The binder covered a mostly helical surface of an ictacalcin-like protein from the fish group Clupeocephala. Leucine, methionine, phenylalanine and alanine side chains made much of this surface nonpolar, with charged and polar residues alongside. The binder was a nanobody (VHH), and the target sequence may represent a single domain of the protein.

Target sequence: MSLMSAMATLIKIFDDYAGKDGDASTLSNSEVKALLKKEFGAKCETASEKAQCDKMFADLDANGDGKVDFTEFVTLVAALTSLIKGSM

Starting nanobody: QVQLVESGGGVVQTGDSLMLSCTVSGHTYDIYAIGWFRQTPRKQREFVAAIISIIGLAIYGNSVKGRFTVSRDNAKNMVYLRMNSLKPEDTAVYFCAVLRRLSPYIPEPEEYDYWGQGTQVTVSS

Here is the predicted structure of the unmutated complex.
């Protein structure tokens, strides 16, 4: 396992989810939810869960344009990786 | 506004198990993580465990890894801390707390916005 391989995987995952709803360079709200569900097992089904997922998207969407770019995605990954490392 | 109520504390013997509960009420839609901390009279609050709400990831402080388990029941808006193999060093007031923002600093008590009143756990020799 190399660092370059890990970084290439992050890029591929982002690209696989981005652009299904149009813009291939960003993630929409629905694409972020799909990514969270598939990659992390997130629950976004009940009204309360959907609200929490929407909050995660809003926190990532730093400029409020309704989209999450690759840099914002990497910020999420860094936060979660730090949490996972702390739990090991 | 979020309200937290801990329950399940008590006096137990070394080696026993105990399960604490935290009931979370109010505006829960903006909760990122729910954490457990503990405090003795002469020490700062120590991180025990946390669960990240939407992904269900549990994280643990080093002193409790392998002995404690945190879990969540979304239907009941409850978070549980199951404490196994208790030692006298686990004696403390245990607090649950809510973190409302994305943060890599979940073990830091200063990050948490709302706190419960605490429940006493006493482990006898």
């Amino acid at each position: 396992m190399s660092l370059m391989s890990a970084m290439a995987t992050l890029i591929k995952i982002f690209d696989d989810y981005a652009g299904k709803d149009g813009d291939a360079s960003t993630l929409s709200n629905s694409e972020v939810k799909a990514l969270l569900k598939k990659e992390f097992g997130a629950k976004c089904e009940t009204a309360s869960e959907k609200a929490q997922c929407d909050k995660m998207f809003a926190d990532l969407d730093a400029n409020g344009d309704g989209k999450v770019d690759f840099t914002e995605f990497v910020t999420l990954v860094a936060a979660l990786t730090s949490l996972i490392k702390g739990s090991m | 506004q979020v309200q937290l109520v801990e329950s399940g504390g008590g006096v137990v013997q070394t080696g026993d198990s105990l399960m604490l509960s935290c009931t979370v009420s109010g505006h829960t839609y903006d909760i990122y993580a729910i954490g457990w901390f503990r405090q003795t009279p002469r020490k700062q609050r120590e991180f025990v465990a946390a669960i990240i709400s939407i992904i269900g990831l549990a994280i643990y402080g080093n002193s409790v890894k392998g002995r404690f388990t945190v879990s969540r029941d979304n239907a009941k808006n409850m978070v549980y801390l199951r404490m196994n193999s208790l030692k006298p060093e686990d004696t403390a007031v245990y607090f649950c707390a809510v973190l409302r923002r994305l943060s890599p600093y979940i073990p830091e008590p200063e990050e948490y916005d709302y706190w419960g009143q605490g429940t006493q756990v006493t482990v006898s020799s």

All structures and binding outcomes described here came from computational prediction, and none was measured. Residues are numbered sequentially along each chain, without an antibody numbering scheme.

At the start, the binder's CDR1 loop lay against target Ala51, Lys55 and Met56. CDR2 spread over a region that included target Phe40, Met56, Leu83 and Ile84, while CDR3 met Leu76, Ala79 and Leu83. Each variant was made from the best design so far, called the reference, and compared with it.

## Variant 1: position 104

The substitution was proline 104 to leucine in CDR3, where the proline had grazed target Ala79, Ser82 and Leu83. Judged against the reference, it conferred diminished predicted binding and was dropped. No reliable binding pose emerged. Proline restricts the backbone, so it may have been shaping the loop.

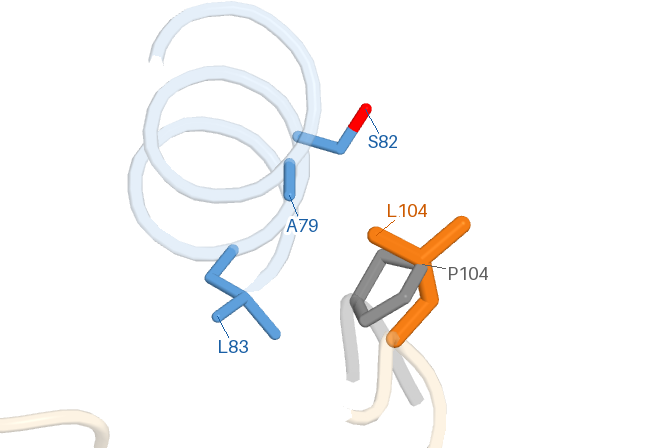
Binder proline 104 to leucine near target Ala79, Ser82 and Leu83, with the old side chain gray, the new one orange and target residues blue. Throughout, dashed lines are the polar contacts of just the one model drawn; the text goes by what most predictions agree on, which may be fewer bonds.

## Variant 2: positions 32 and 99

Tyrosine 32 to phenylalanine in CDR1 came with leucine 99 to arginine in CDR3. Tyr32 had rested on target Met56, and Leu99 had no consistent target contact. Predicted binding was better than that of the reference, and both substitutions were kept.

Phe32 reached target Leu83 as well as Met56, Arg99 made no lasting contact, and binder Ser53 gained a hydrogen bond to target Gln52. Losing the hydroxyl plausibly suited the ring to its nonpolar neighbours, although neither substitution was tested alone.

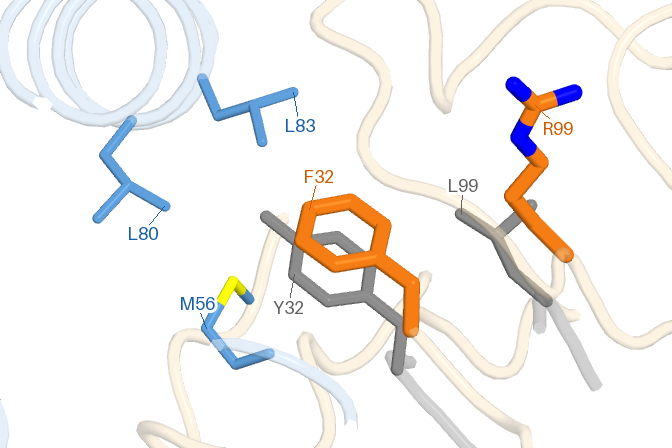
Binder tyrosine 32 to phenylalanine and leucine 99 to arginine, with target Met56, Leu80 and Leu83.

## Variant 3: positions 55 and 102

Isoleucine 55 to lysine in CDR2 was paired with leucine 102 to isoleucine in CDR3. Ile55 had lain against target Phe40 and Leu80, and Leu102 against target Thr75, Leu76 and Ala79. With these in place, the binder was predicted to underperform the reference by a wide margin, and neither was kept. It could not be placed with confidence. Burying a charge among nonpolar residues was the likelier cost, but altered branching at position 102 may have contributed.

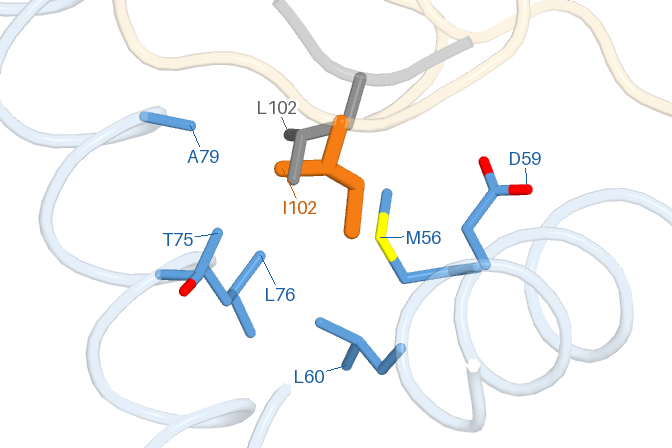
Binder leucine 102 to isoleucine, with target residues including Thr75, Leu76 and Ala79.

## Variant 4: positions 32, 55 and 104

This variant combined phenylalanine 32 to serine, isoleucine 55 to leucine and proline 104 to tryptophan, one in each CDR. On the target, Phe32 had contacted Met56 and Leu83, Ile55 had met Phe40 and Leu80, and Pro104 had rested on Ala79. Owing to the combination, the modelled complex weakened greatly, and the reference stood. No dependable pose remained. Removing one aromatic ring and adding another elsewhere may have left both a cavity and a clash.

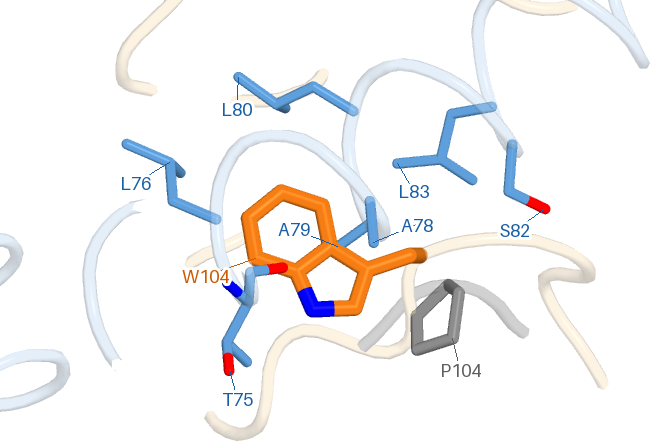
Binder proline 104 to tryptophan, laid onto the earlier design's pose, with target residues including Ala79, Ser82 and Leu83.

## Variant 5: positions 54 and 57

Isoleucine 54 to tryptophan and leucine 57 to isoleucine both fell in CDR2. Ile54 had contacted target Cys53 and Met56, and Leu57 target Leu83 and Ile84. Against the reference, the pair conferred sharply diminished predicted binding and was discarded. The pose was uncertain. Since both new residues were hydrophobic, shape was the probable difficulty, whether tryptophan's bulk or isoleucine's branch near the backbone.

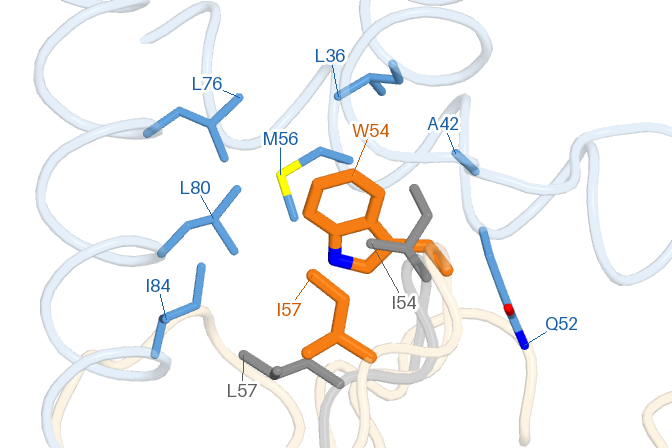
Binder isoleucine 54 to tryptophan and leucine 57 to isoleucine, with target residues including Ala42, Met56 and Ile84.

## Variant 6: position 107

Proline 107 to lysine changed a CDR3 residue that had no stable contact with the target. Computed binding afterwards was worse than that of the reference, which was retained. The variant had no trustworthy pose, and the contacts did not explain the result.

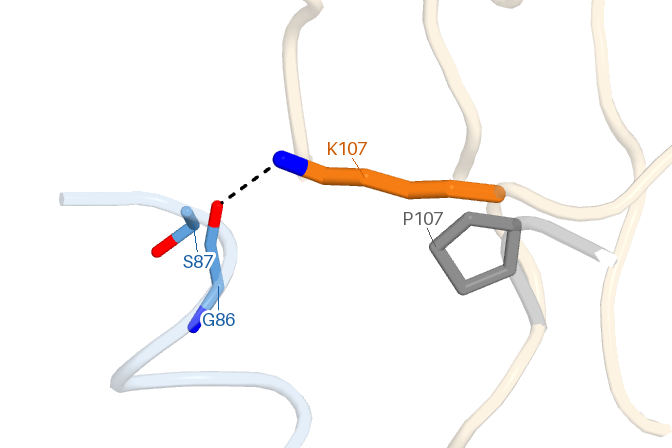
Binder proline 107 to lysine, with target Gly86 and Ser87.

## Variant 7: position 59

Isoleucine 59 to lysine replaced a CDR2 side chain that had sat against target Leu83 and Ser87. With lysine in place, the binder fell far below the reference in predicted binding, so isoleucine stayed. No convincing arrangement of the complex was found. A flexible, charged side chain was probably a poor cover for target Leu83.

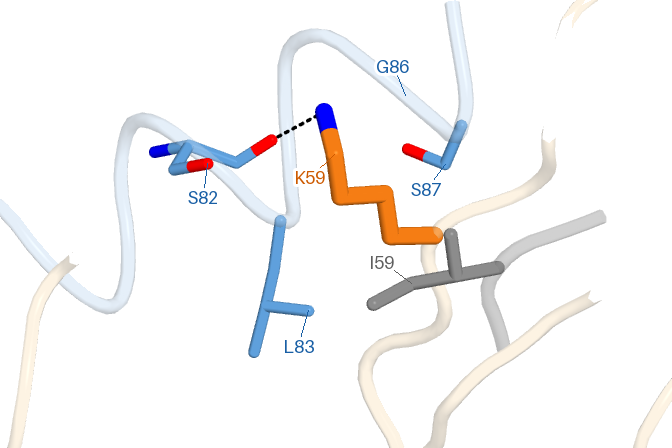
Binder isoleucine 59 to lysine, with target Ser82, Leu83, Gly86 and Ser87.

## Variant 8: positions 54 and 58

Isoleucine 54 to leucine accompanied alanine 58 to tyrosine in CDR2. Ile54 had leaned on target Cys53 and Met56, while Ala58 had only brushed target Ser87. Owing to the pair, the complex was predicted to strengthen, and this variant became the reference.

Leu54 contacted target Ala42 and Met56, and Tyr58 still only brushed Ser87. Binder Ser53 lost its hydrogen bond to target Gln52, and binder Ile59 its packing against Ser87. Leucine may have fitted better by branching farther from the backbone, though its share could not be separated from tyrosine's.

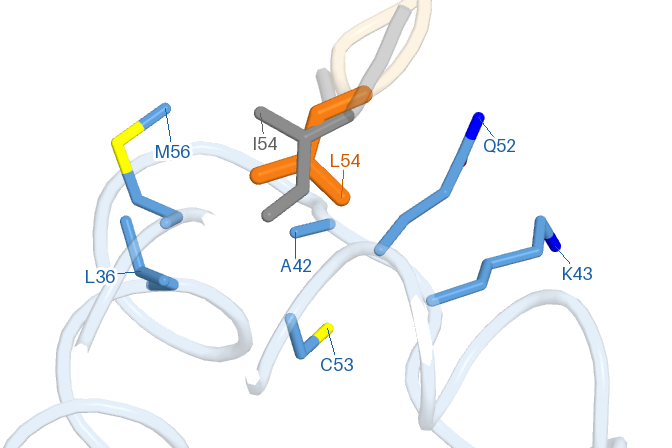
Binder isoleucine 54 to leucine, with target residues including Ala42, Cys53 and Met56.

## Variant 9: positions 100 and 101

In CDR3, arginine 100 to asparagine was joined by arginine 101 to serine. Arg100 had made a backbone hydrogen bond to target Lys55, and Arg101 had skimmed target Lys55 and Asp59. Predicted binding was about on par with that of the reference, so the arginines stayed.

Asn100 scarcely reached Lys55, but Ser101 hydrogen-bonded to it. Binder Leu102 added packing against target Met56 and a backbone hydrogen bond to Asp59. The gains and losses apparently balanced.

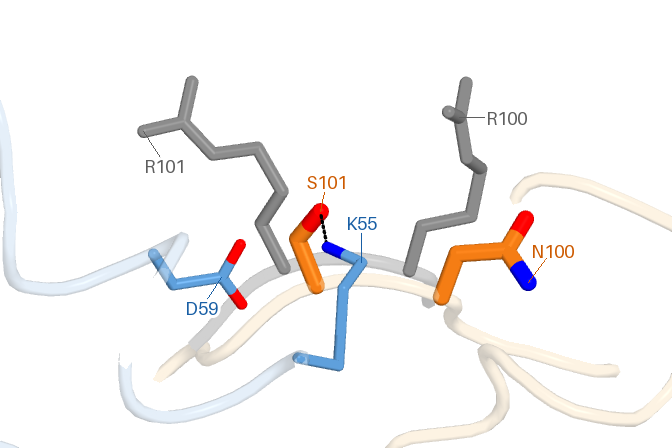
Binder arginine 100 to asparagine and arginine 101 to serine, with target Lys55 and Asp59.

## Variant 10: position 53

Serine 53 to proline altered a CDR2 residue in marginal contact with target Gln52. Judged against the reference, it conferred greatly improved predicted binding and was carried forward.

Pro53 itself made the same faint contact. Elsewhere, binder Phe32 gained packing against target Leu80 and binder Arg101 against target Asp59, while framework Lys65 lost its hydrogen bond to the backbone of target Met88. Proline may have held CDR2 in a shape that seated the surrounding side chains better.

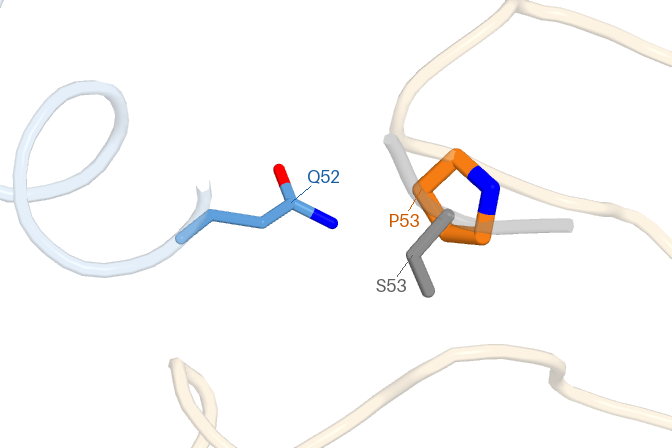
Binder serine 53 to proline, with target Gln52.

## Variant 11: position 29

Tyrosine 29 to serine removed a CDR1 ring that had rested on target Ala51. With serine in place, the binder roughly matched the reference in predicted binding and did not replace it. Ser29 only grazed target Ala51, Gln52 and Lys55, which suggested that the ring's packing had been worth little.

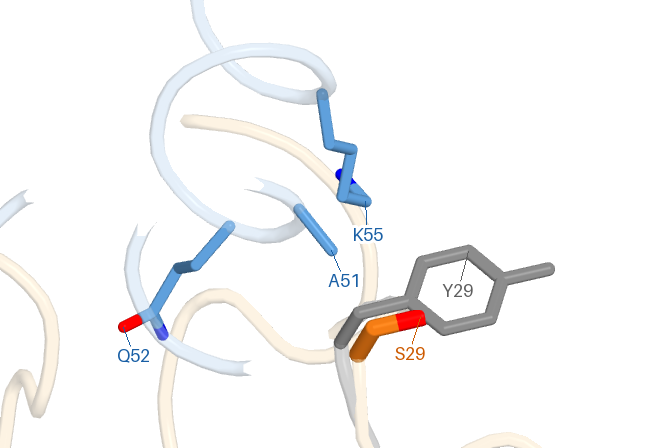
Binder tyrosine 29 to serine, with target Ala51, Gln52 and Lys55.

## Variant 12: positions 30 and 103

Aspartate 30 to asparagine in CDR1 came with serine 103 to asparagine in CDR3. Asp30 had formed a salt bridge with target Lys55, and Ser103 had lightly touched target Ala79 and Leu83. Owing to these substitutions, the modelled complex weakened severely, and both were dropped. The binder had no reliable placement. Losing the charge that paired with Lys55 was a plausible cause, as was crowding at position 103.

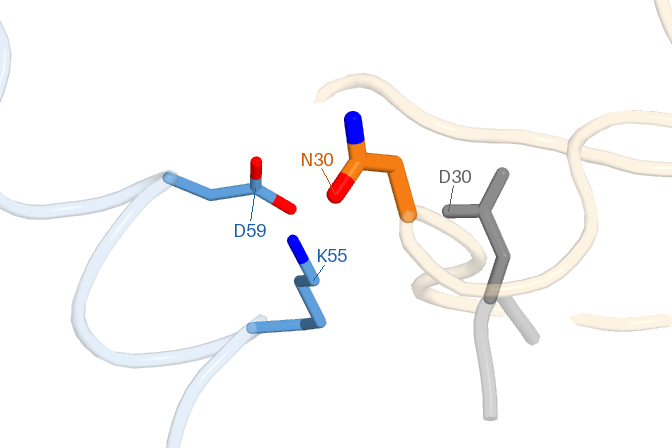
Binder aspartate 30 to asparagine, with target Lys55 and Asp59.

## Variant 13: positions 29, 106 and 107

Tyrosine 29 to serine and proline 107 to lysine returned, now with isoleucine 106 to valine in CDR3. Tyr29 had contacted target Ala51 and Ile106 target Leu83, while Pro107 had no regular partner. Relative to the reference, the combination conferred improved predicted binding, and all three were kept.

Val106 stayed against Leu83, Ser29 skimmed target Ala51 and Lys55, and Lys107 just reached target Gly86. Binder Asp30 gained packing against Lys55, Ile59 recovered target Ser87, and Lys65 regained its bond to target Met88. Binder Arg101 lost its packing and salt bridge with target Asp59. Alone, Ser29 had been neutral and Lys107 unfavorable in an earlier reference, so the gain may have come from valine or from the changed context.

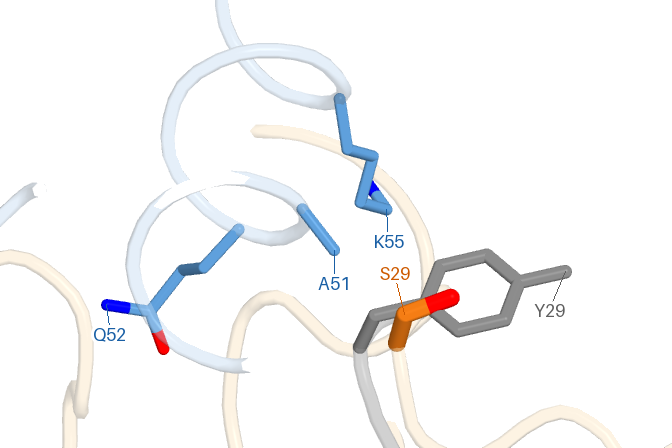
Binder tyrosine 29 to serine in this variant, with target Ala51, Gln52 and Lys55.

## Variant 14: positions 106 and 107

Valine 106 to threonine and lysine 107 to tyrosine changed CDR3 neighbours. Val106 had pressed against target Leu83, and Lys107 had brushed target Gly86. Predicted binding was worse than that of the reference, and neither was adopted. Thr106 still met Leu83, while Tyr107 held no steady contact. Threonine resembles valine in shape, so its hydroxyl beside a leucine may have been the cost, though the tyrosine could also have mattered.

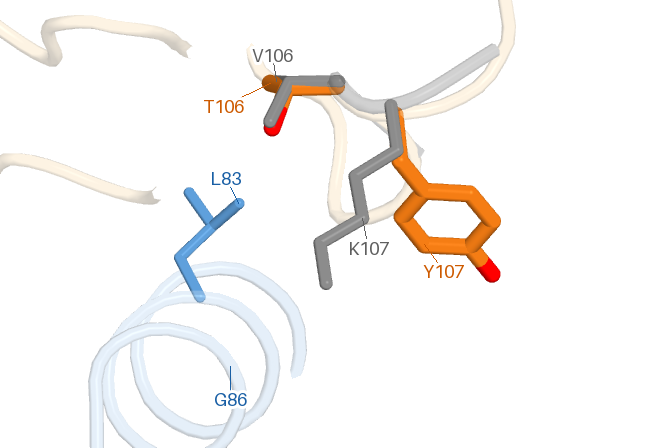
Binder valine 106 to threonine and lysine 107 to tyrosine, with target Leu83 and Gly86.

## Variant 15: positions 57 and 102

Leucine 57 to serine in CDR2 was combined with leucine 102 to lysine in CDR3. Leu57 had covered target Leu83, Ile84 and Ser87, and Leu102 target Met56, Leu76 and Ala79. With both in place, the binder was predicted to underperform the reference severely, and they were discarded. No credible pose was obtained, probably because polar and charged groups now faced nonpolar patches.

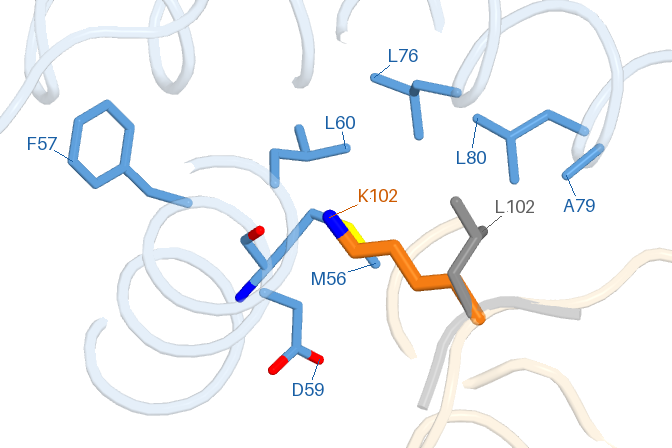
Binder leucine 102 to lysine, laid onto the earlier design's pose, with target residues including Met56, Leu76 and Ala79.

## Variant 16: positions 102 and 106

Leucine 102 to phenylalanine and valine 106 to alanine both lay in CDR3. Leu102 had contacted target Met56, Leu76 and Ala79, and Val106 target Leu83. Owing to the pair, the computed complex weakened, and the reference stood.

Phe102 spread across target Met56, Asp59, Leu60, Thr75 and Ala79 but left Leu76, and Ala106 hardly reached Leu83. Binder Pro104 gained a backbone hydrogen bond to target Ser82, while binder Leu54 lost target Cys53. The ring's wider reach apparently did not repay the packing lost.

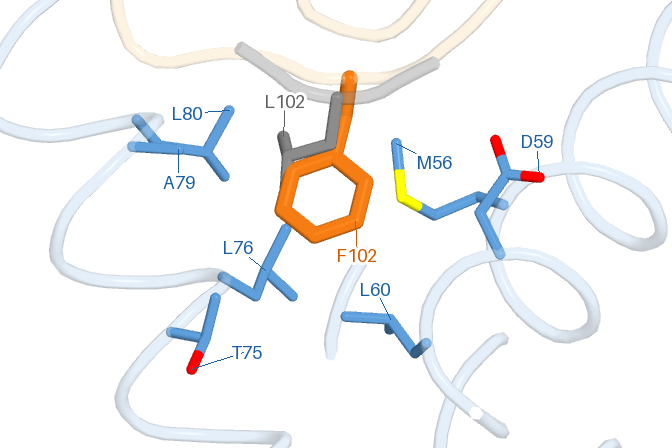
Binder leucine 102 to phenylalanine, with target residues including Met56, Leu60, Leu76 and Ala79.

## Variant 17: positions 53 and 58

Proline 53 to leucine was paired with tyrosine 58 to phenylalanine in CDR2. The old residues had made only glancing contact with target Gln52 and Ser87, respectively. Judged against the reference, the pair conferred diminished predicted binding and was not kept.

Leu53 settled against Gln52, Phe58 still grazed Ser87, and binder Arg101 regained its salt bridge with target Asp59. A decline despite added contacts fitted the idea that proline had helped through loop shape, although position 58 was not excluded.

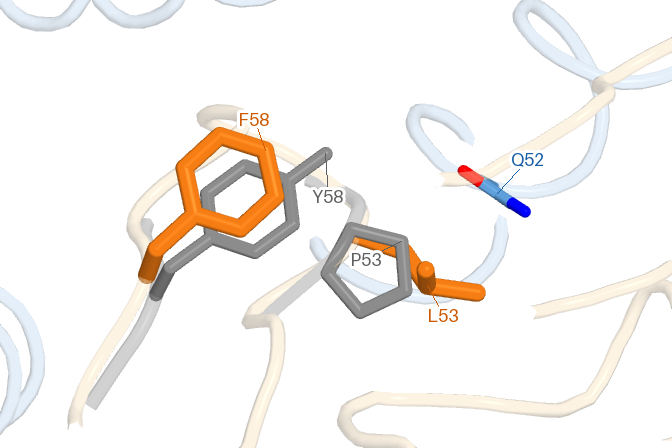
Binder proline 53 to leucine and tyrosine 58 to phenylalanine, with target Gln52.

## What the predictions favored

The best design overall was variant 13, with a confidently modelled interface and far better predicted binding than the start. It carried Ser29, Phe32, Pro53, Leu54, Tyr58, Arg99, Val106 and Lys107.

Final nanobody: QVQLVESGGGVVQTGDSLMLSCTVSGHTSDIFAIGWFRQTPRKQREFVAAIIPLIGLYIYGNSVKGRFTVSRDNAKNMVYLRMNSLKPEDTAVYFCAVRRRLSPYVKEPEEYDYWGQGTQVTVSS

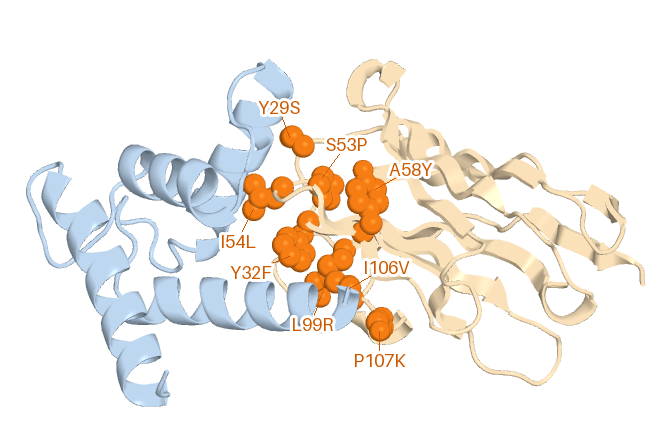
The whole final complex, with the target pale blue, the binder pale orange and side chains that differ from the start as orange spheres.

The predictions favored a closely fitted hydrophobic face. Binder Phe32 spanned target Met56, Leu80 and Leu83, and binder Ile52, Leu57, Ile59 and Val106 also gathered around Leu83. Medium-sized aliphatic side chains suited the other nonpolar sites, with Leu54 against target Ala42, Cys53 and Met56, Ile55 against target Phe40, and Leu102 against target Met56, Leu76 and Ala79.

Around that face, the predictions favored proline at binder positions 53 and 104, probably for loop shape, and more tentatively an acidic residue at 30 opposite target Lys55. Binder positions 29, 100 and 101 tolerated smaller polar residues. The substitutions to avoid were lysine at 59 and, on the less certain evidence of combined changes, polar or charged residues at 32, 55, 57, 102 and 106, bulky rings at 54, 102 and 104, and a side chain at 106 too short to cover target Leu83.